# Reading an antibody interface on bacterial leucine–tRNA ligase

Target, from bacterial leucine–tRNA ligase (possibly a single domain): MLVPIVPHVTEELWQLLGHQNLASDMSWPEFDPAIASEEEMTIVVQINGKLRSRMTVPVDESEEKIKADALADEKIKSMTAGMQIKKVIYVPKKLVNIVVTLSES

Starting antibody Fv: VH: EVQLVESGGGVVQPGRSLRLSCAASGFTFSDYDMHWVRQAPGKGPEWVAVIEYDRGEKHSADSVKGRFTISRDNSFNTLYLQMNSLGPEDTAVYYCARYNNNYYELDDDNPRFFWGQGTLVTVSS VL: QSVLTQPPSVSGAPGQRVTISCTGSSSDSLDGLLIHWYQQLPGRAPKLLIFDNDVRPSGVPDRFSGSKSGTSASLAITGLQTEDEAYYYCQSEDEDGDGLVFGGGTKVTVL

Here is the predicted structure of the unmutated complex.
Amino acid sequence: MLVPIVPHVTEELWQLLGHQNLASDMSWPEFDPAIASEEEMTIVVQINGKLRSRMTVPVDESEEKIKADALADEKIKSMTAGMQIKKVIYVPKKLVNIVVTLSES
Amino acid sequence: EVQLVESGGGVVQPGRSLRLSCAASGFTFSDYDMHWVRQAPGKGPEWVAVIEYDRGEKHSADSVKGRFTISRDNSFNTLYLQMNSLGPEDTAVYYCARYNNNYYELDDDNPRFFWGQGTLVTVSS
Amino acid sequence: QSVLTQPPSVSGAPGQRVTISCTGSSSDSLDGLLIHWYQQLPGRAPKLLIFDNDVRPSGVPDRFSGSKSGTSASLAITGLQTEDEAYYYCQSEDEDGDGLVFGGGTKVTVL
Repeated sequence: MLVPIVPHVTEELWQLLGHQNLASDMSWPEFDPAIASEEEMTIVVQINGKLRSRMTVPVDESEEKIKADALADEKIKSMTAGMQIKKVIYVPKKLVNIVVTLSES
Repeated sequence: EVQLVESGGGVVQPGRSLRLSCAASGFTFSDYDMHWVRQAPGKGPEWVAVIEYDRGEKHSADSVKGRFTISRDNSFNTLYLQMNSLGPEDTAVYYCARYNNNYYELDDDNPRFFWGQGTLVTVSS
Repeated sequence: QSVLTQPPSVSGAPGQRVTISCTGSSSDSLDGLLIHWYQQLPGRAPKLLIFDNDVRPSGVPDRFSGSKSGTSASLAITGLQTEDEAYYYCQSEDEDGDGLVFGGGTKVTVL
């Protein structure tokens, strides 16, 4: 089965379209337009290629921060405890894959 | 060359049991999660069960939980599905599938799933 | 438990563009999920067509493409050809990552 996991392209389309006036069922952001993150994406966090967690980050967030946030995720920390992290792979706008093996004993 | 060959299908009466096998070759069987997926006539595929490569953890769909058991024998590169208490709703082609646990993006030689050709199970009342 | 919904059929004339939608249930979105697409010809096992929302394996014609928003995914076939007449399925992981979910399938008919 193919299973990996990330949303993203159509969120940018939504931004371009100005949300097509769905105001009756949508919360319009009429608050201070300052740095409120209007463009966010959900990144899948995998361990050895399997979906284990998710995180929401700004679409322009740095790879370095995204990897750090993925490793700091409480579920990820719990599931990787006692394992050796071999690689942390980021696929832009889609996923972080944390490659682990059992610790050497 | 990667191959998955399912066997053990056939016609059985409701309430009976059947055991499916999937012979694997062309890859290191013990490195991969293995799945059973079934497809009833005229319907889409339905996931049945998985057995994970690293700790042997098993999960199955609610529709088969308690009746079907996935297992593997890494010494013989073989995946199994024990199917008990079969009913007409279990009539389907059963595929074994290798899940690529890759730590990288997939390519042509290592697809996310590699499917066998399937074996037909018919439960006729 | 997750459910993926597809239209039962779509049709188009040769050379036209068709799209197939894949949507989650009312309680689930596709946000945070990767969607894969399969083509199934009669009598054959499903064949991977698009993975990870929008990646096309080598050997799949470039007239096939995928996309995903937070609530739906779409497979597009441009330049429709008679050999594209088949069933198409979307698929994702279960939200917990323990299992798999398939759509019910869409038959593409070439007029």

The site is mostly β-strand. It includes the target's basic K50, R52, R54, K87 and K94, hydrophobic residues such as V44, I89, V91 and V100, and loop residues N48, G49, M83 and L102. HC and LC mark the antibody's heavy and light chains, each numbered sequentially.

At the start, HC D33 forms a salt bridge with target K50, HC E52 with K50 and R52, LC D98 with R52, and LC D54 with K94. All structures and outcomes here are computed, with each predicted complex assessed at its interface, and none is measured.

## The light-chain loops and their surroundings

The first variant combines LC G32H and LC L34I, both in CDR-L1, and predicted binding is weaker. Originally, the G32 backbone hydrogen-bonds to target R54, while L34 grazes target Q46 and L95. The variant cannot be placed reliably, so its contacts are unknown and neither swap can be singled out.

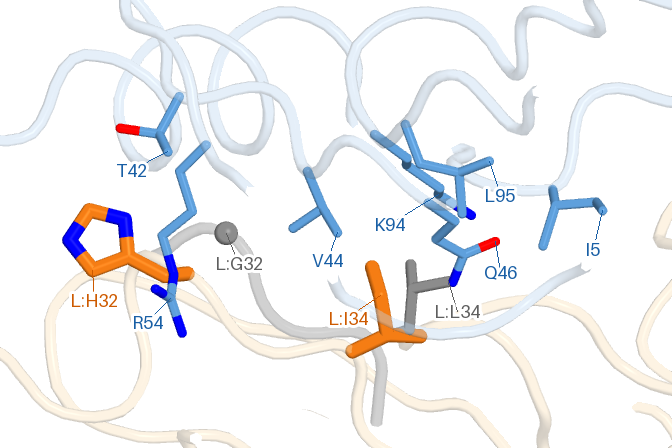
LC G32H and LC L34I near target T42, Q46, R54 and L95, with old side chains in gray, new ones in orange and target residues in blue. These views use one predicted model apiece and draw its polar contacts as dashes; only those that persist from model to model count as bonds in the text.

Pairing HC F113L in CDR-H3 with LC L34E underperforms the starting design in silico. F113 has no stable contact with the target, and L34 only a marginal one. No dependable pose emerges, leaving open whether the smaller heavy-chain residue, the new charge or both are responsible.

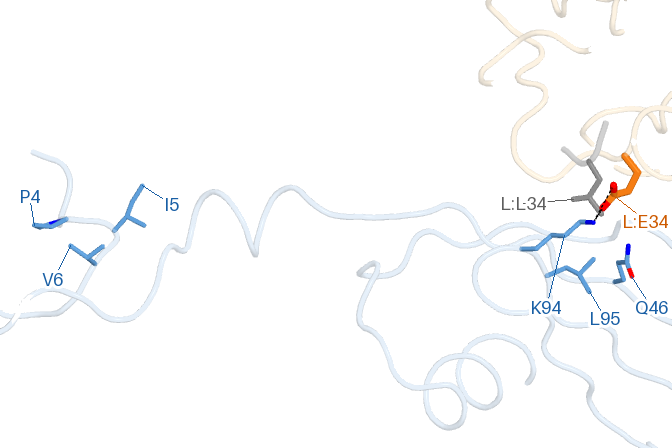
LC L34E near target Q46, K94 and L95.

LC L33I, in CDR-L1, leaves predicted binding about the same. Leucine brushes target V44, L51 and R54; isoleucine brushes V44 and R54. The pose shifts and HC N101 settles against target N48, with no net benefit. So light a contact appears to tolerate either isomer.

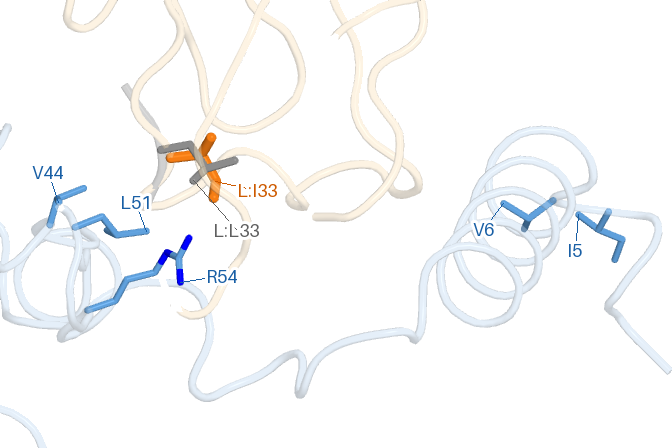
LC L33I beside target V44, L51 and R54.

With LC G99Y in CDR-L3, the prediction is again essentially unchanged. The pose moves, but neither glycine nor tyrosine holds a contact with the target, so the added ring apparently has nothing to work with. The starting sequence remains the best design so far.

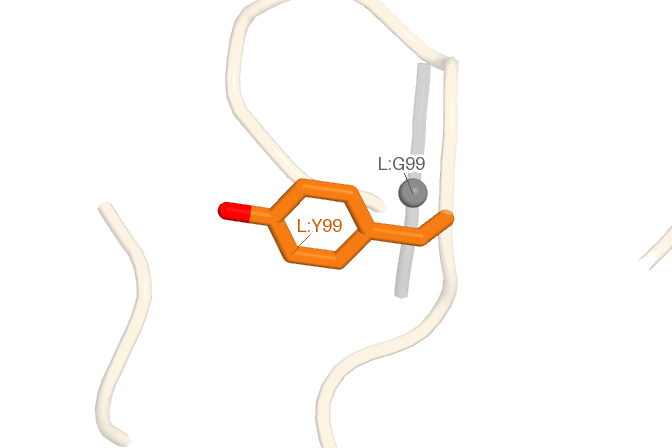
LC G99Y, with no target residue close enough to draw.

## CDR-H2, with light-chain swaps alongside

HC Y53D together with LC G32R gives weaker predicted binding. Y53 lies at the edge of target N48, and G32 offers its backbone to target R54. An arginine beside R54 could be repelled, but the pose is uncertain and the heavy-chain swap may matter just as much.

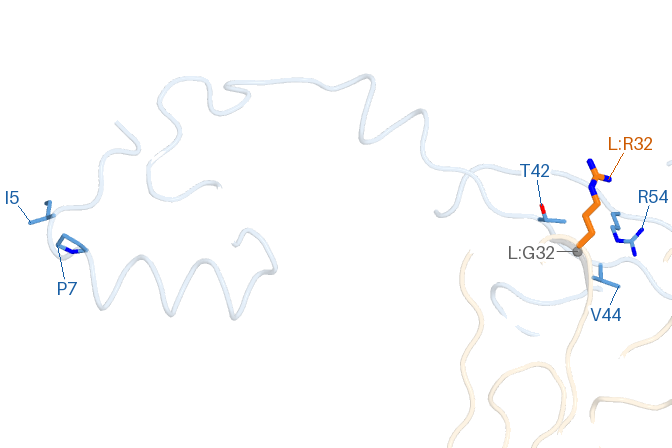
LC G32R near target T42, V44 and R54.

The variant carrying HC E52R and the framework swap LC F51L underperforms in silico. E52 pairs with target K50 and R52, whereas F51 makes no lasting target contact. Reversing a charge that faces basic residues is a plausible cause, though the swaps are not separated and no trustworthy pose is available to check it.

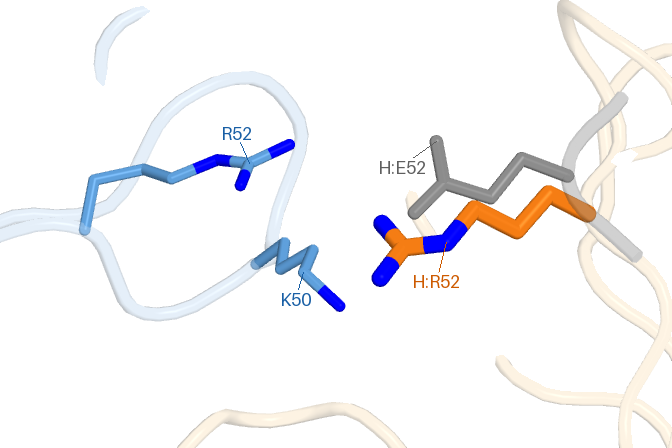
HC E52R facing target K50 and R52.

## CDR-H3 and the target's strands

HC Y104P strengthens predicted binding and becomes the best design so far. Proline rests against target I89, as tyrosine did, while the pose shifts and HC N101 closes onto target N48. That N48 contact also appeared with LC L33I and brought no gain, so the contacts alone explain little. Proline may help by stiffening the loop while still presenting a nonpolar surface.

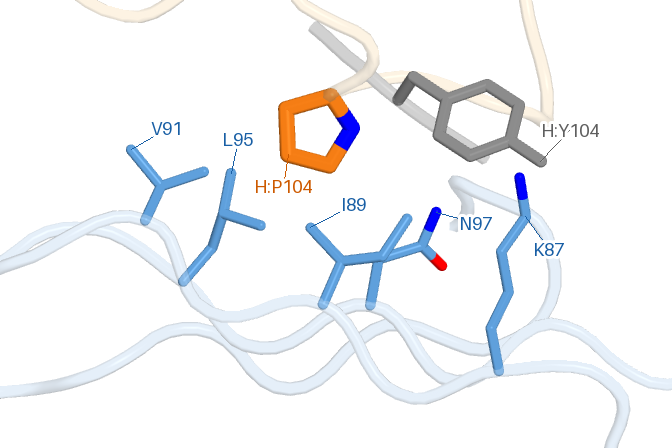
HC Y104P near target K87, I89 and V91.

On this new background, HC N101G underperforms in silico. Asparagine lies against target N48 and hydrogen-bonds to its backbone, while its own backbone bonds to target G49 and N97. Glycine keeps only a faint touch on N48. Since the backbone bonds disappear too, the side chain probably helps hold the loop in position.

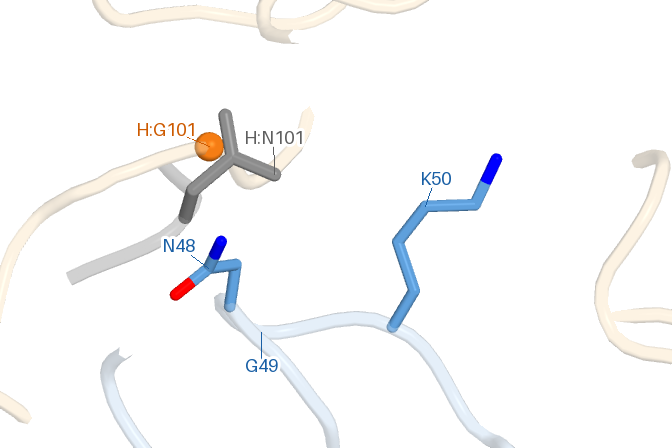
HC N101G beside target N48, G49 and K50.

## CDR-H2 and CDR-L3

Predicted binding is stronger with HC D54F, which is carried forward. Aspartate only skims target N48, M83 and L102; phenylalanine nestles against M83, V100, T101 and L102. This largely hydrophobic patch offers little to a carboxylate, and covering it with a ring likely accounts for the gain, even though HC N101 loses its close packing with N48.

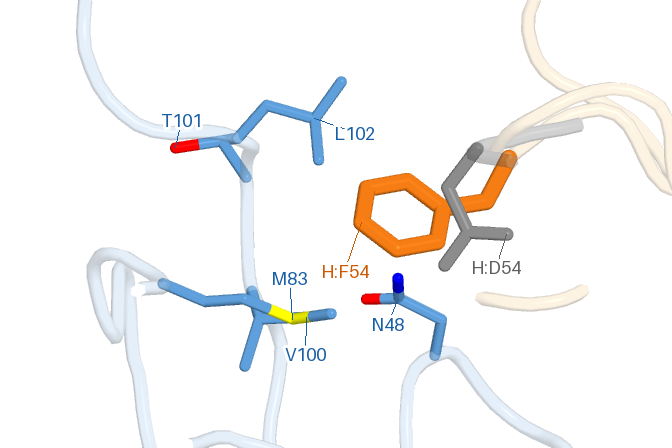
HC D54F beside target M83, V100, T101 and L102.

LC E93Y, in CDR-L3, makes predicted binding much weaker. In the best design so far, glutamate sits loosely near target G49, K50 and L51. Tyrosine presses against K50, yet the closer contact does not pay. Losing a negative charge near the lysine, or crowding it, could explain the drop.

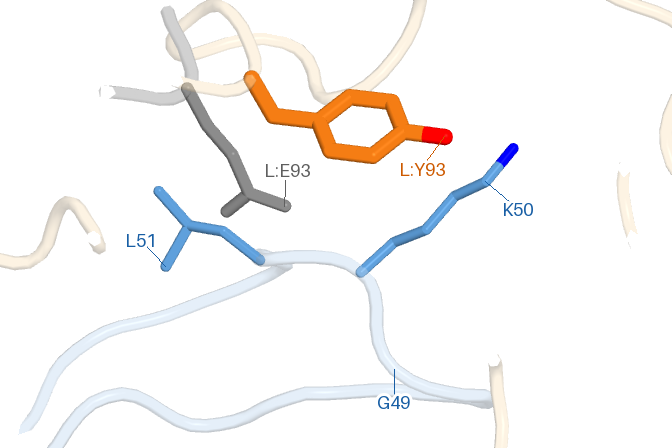
LC E93Y near target G49, K50 and L51.

## Around target N48, T42 and L102

The HC N101S variant underperforms in silico. Serine preserves the bond from its own backbone to target N97 but loses the side-chain hydrogen bond to the N48 backbone, probably because it is too short. New packing between LC L34 and target K94 does not compensate.

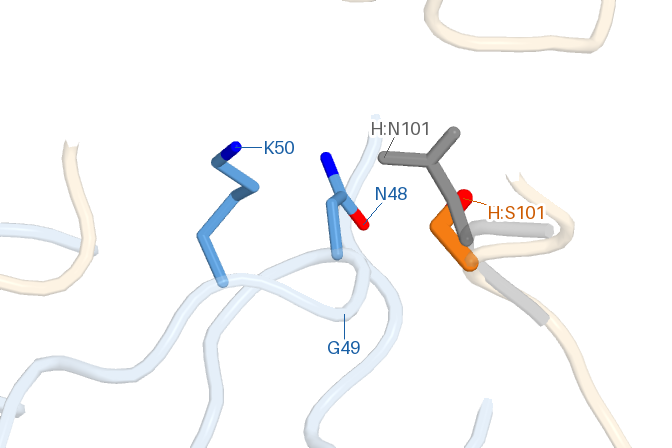
HC N101S near target N48, G49 and K50.

LC G32D, made alone, sharply weakens predicted binding. Glycine now lies lightly against target T42, V44, L51 and R54. Aspartate might seem a natural partner for R54, but the complex can no longer be modelled with confidence, hinting that room or backbone shape matters more than charge here.

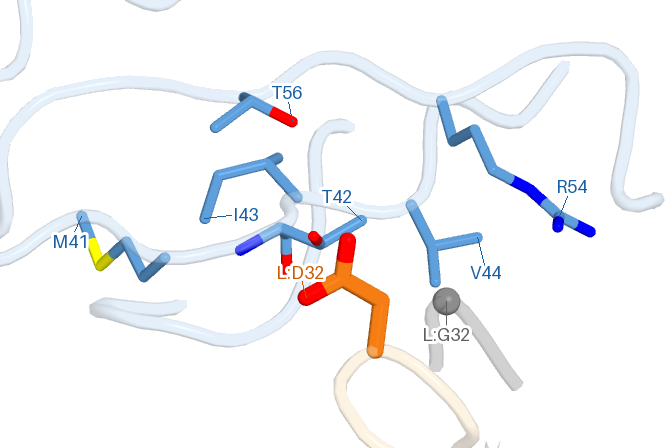
LC G32D, with the variant laid onto the earlier design's pose, near target T42, V44 and R54.

LC G32Q also underperforms by a wide margin in silico. Glutamine leans on target R54, and LC E93 gains a hydrogen bond to the target L51 backbone, but LC D31 loses both its hydrogen bond and its packing with target T42. A side chain at this position seems to dislodge the loop, a reading consistent with the histidine, arginine and aspartate variants.

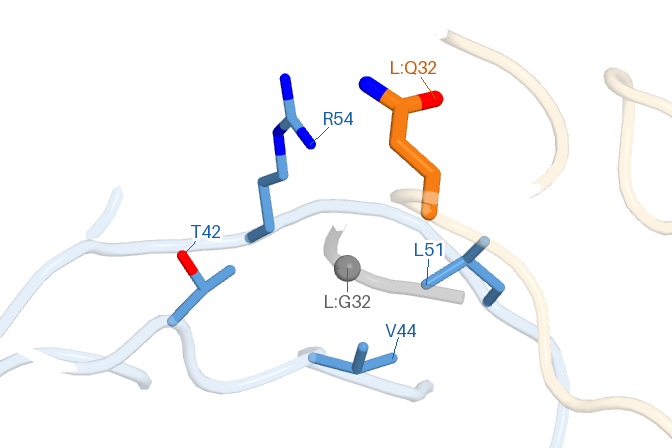
LC G32Q beside target T42, V44, L51 and R54.

With HC F54I, predicted binding is weaker. Isoleucine still reaches target M83, V100, T101 and L102. Elsewhere, HC Y99 gains packing against target K50 as HC E52 loses it, and LC E93 bonds to the target L51 backbone. These exchanges give no clear explanation; the broader, flat ring may simply cover the patch better.

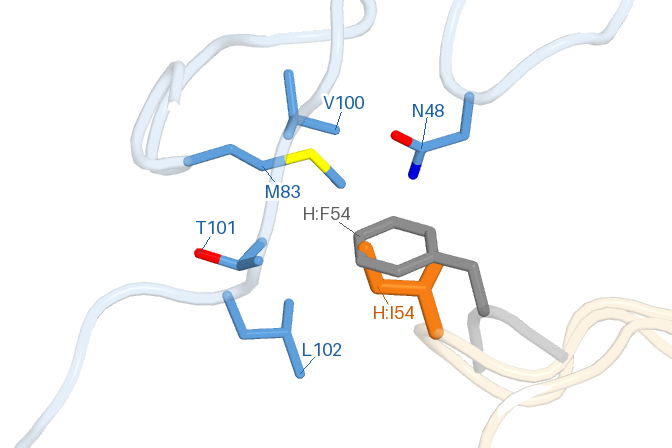
HC F54I against target M83, V100, T101 and L102.

HC N101E falls far behind the best design so far in silico. Glutamate lies against target G49, but the hydrogen bonds to N48 and N97 are gone. HC P104 also loses its contact with target V91, although LC E93 gains the bond to the L51 backbone. Like glycine and serine, glutamate lacks asparagine's side-chain amide, which appears to suit the N48 backbone.

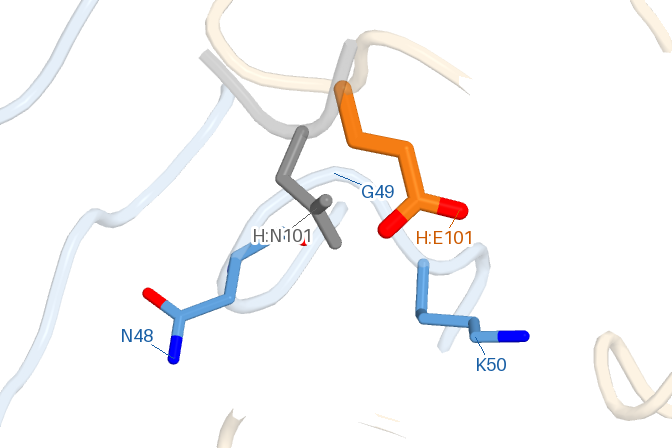
HC N101E, with the old binder laid onto the new pose, near target N48, G49 and K50.

Combining HC R55L in CDR-H2 with LC D31A in CDR-L1 outperforms the best design so far in silico, and both swaps are kept. Leucine retains arginine's contact with target L102, now without a charge. Alanine gives up aspartate's hydrogen bond to target T42 but stays against it, and its backbone bonds to target R54. LC L33 also closes onto R54, while HC P104 leaves target I89. A better hydrophobic match and a closer CDR-L1 fit are both plausible, and neither swap can take the credit alone.

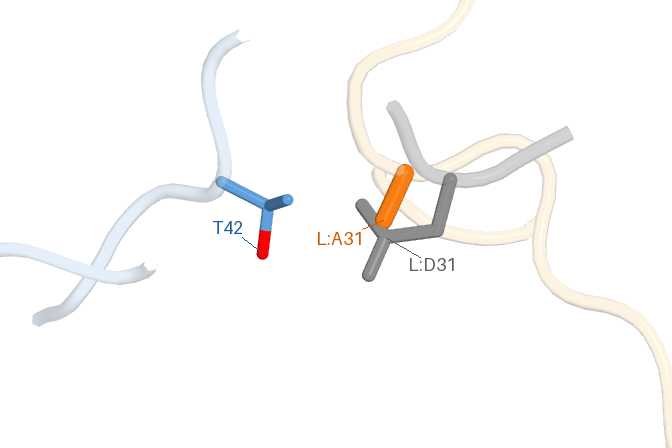
LC D31A beside target T42.

## The assembled interface

The best design overall carries HC D54F, HC R55L, HC Y104P and LC D31A. Its predicted binding is much stronger than that of the starting design, and its interface is modelled with confidence.

Final sequence: VH: EVQLVESGGGVVQPGRSLRLSCAASGFTFSDYDMHWVRQAPGKGPEWVAVIEYFLGEKHSADSVKGRFTISRDNSFNTLYLQMNSLGPEDTAVYYCARYNNNYPELDDDNPRFFWGQGTLVTVSS VL: QSVLTQPPSVSGAPGQRVTISCTGSSSDSLAGLLIHWYQQLPGRAPKLLIFDNDVRPSGVPDRFSGSKSGTSASLAITGLQTEDEAYYYCQSEDEDGDGLVFGGGTKVTVL

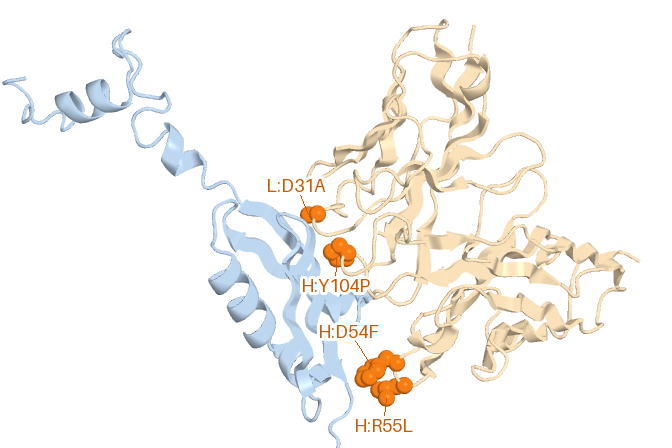
The whole final complex, with the target in pale blue, the binder in pale orange and side chains that differ from the start as orange spheres.

## What this target wants

The predictions favor acidic partners for the target's basic residues: HC D33 and E52 at K50, HC E52 and LC D98 at R52, LC D54 at K94, and HC E105 at K87. Most of these pairings persist in the models without having been tested individually.

On the target's M83, V100, T101 and L102 patch, they favor an aromatic ring at HC 54, with phenylalanine ahead of both isoleucine and aspartate. Leucine fits alongside at HC 55, though its evidence is shared with LC A31. In CDR-H3, they favor asparagine at HC 101 for the target N48 backbone and proline at HC 104 against target V91, while HC Y99 bonds to the target G49 backbone.

Near target T42 and R54, the models favor small residues that let the CDR-L1 backbone do the bonding, above all glycine at LC 32. They argue against adding a side chain there, shortening or charging HC N101, or replacing LC E93 with tyrosine, and they cast doubt on a positive charge at HC 52. An extra contact is no help in these predictions if it comes at the cost of the surrounding fit.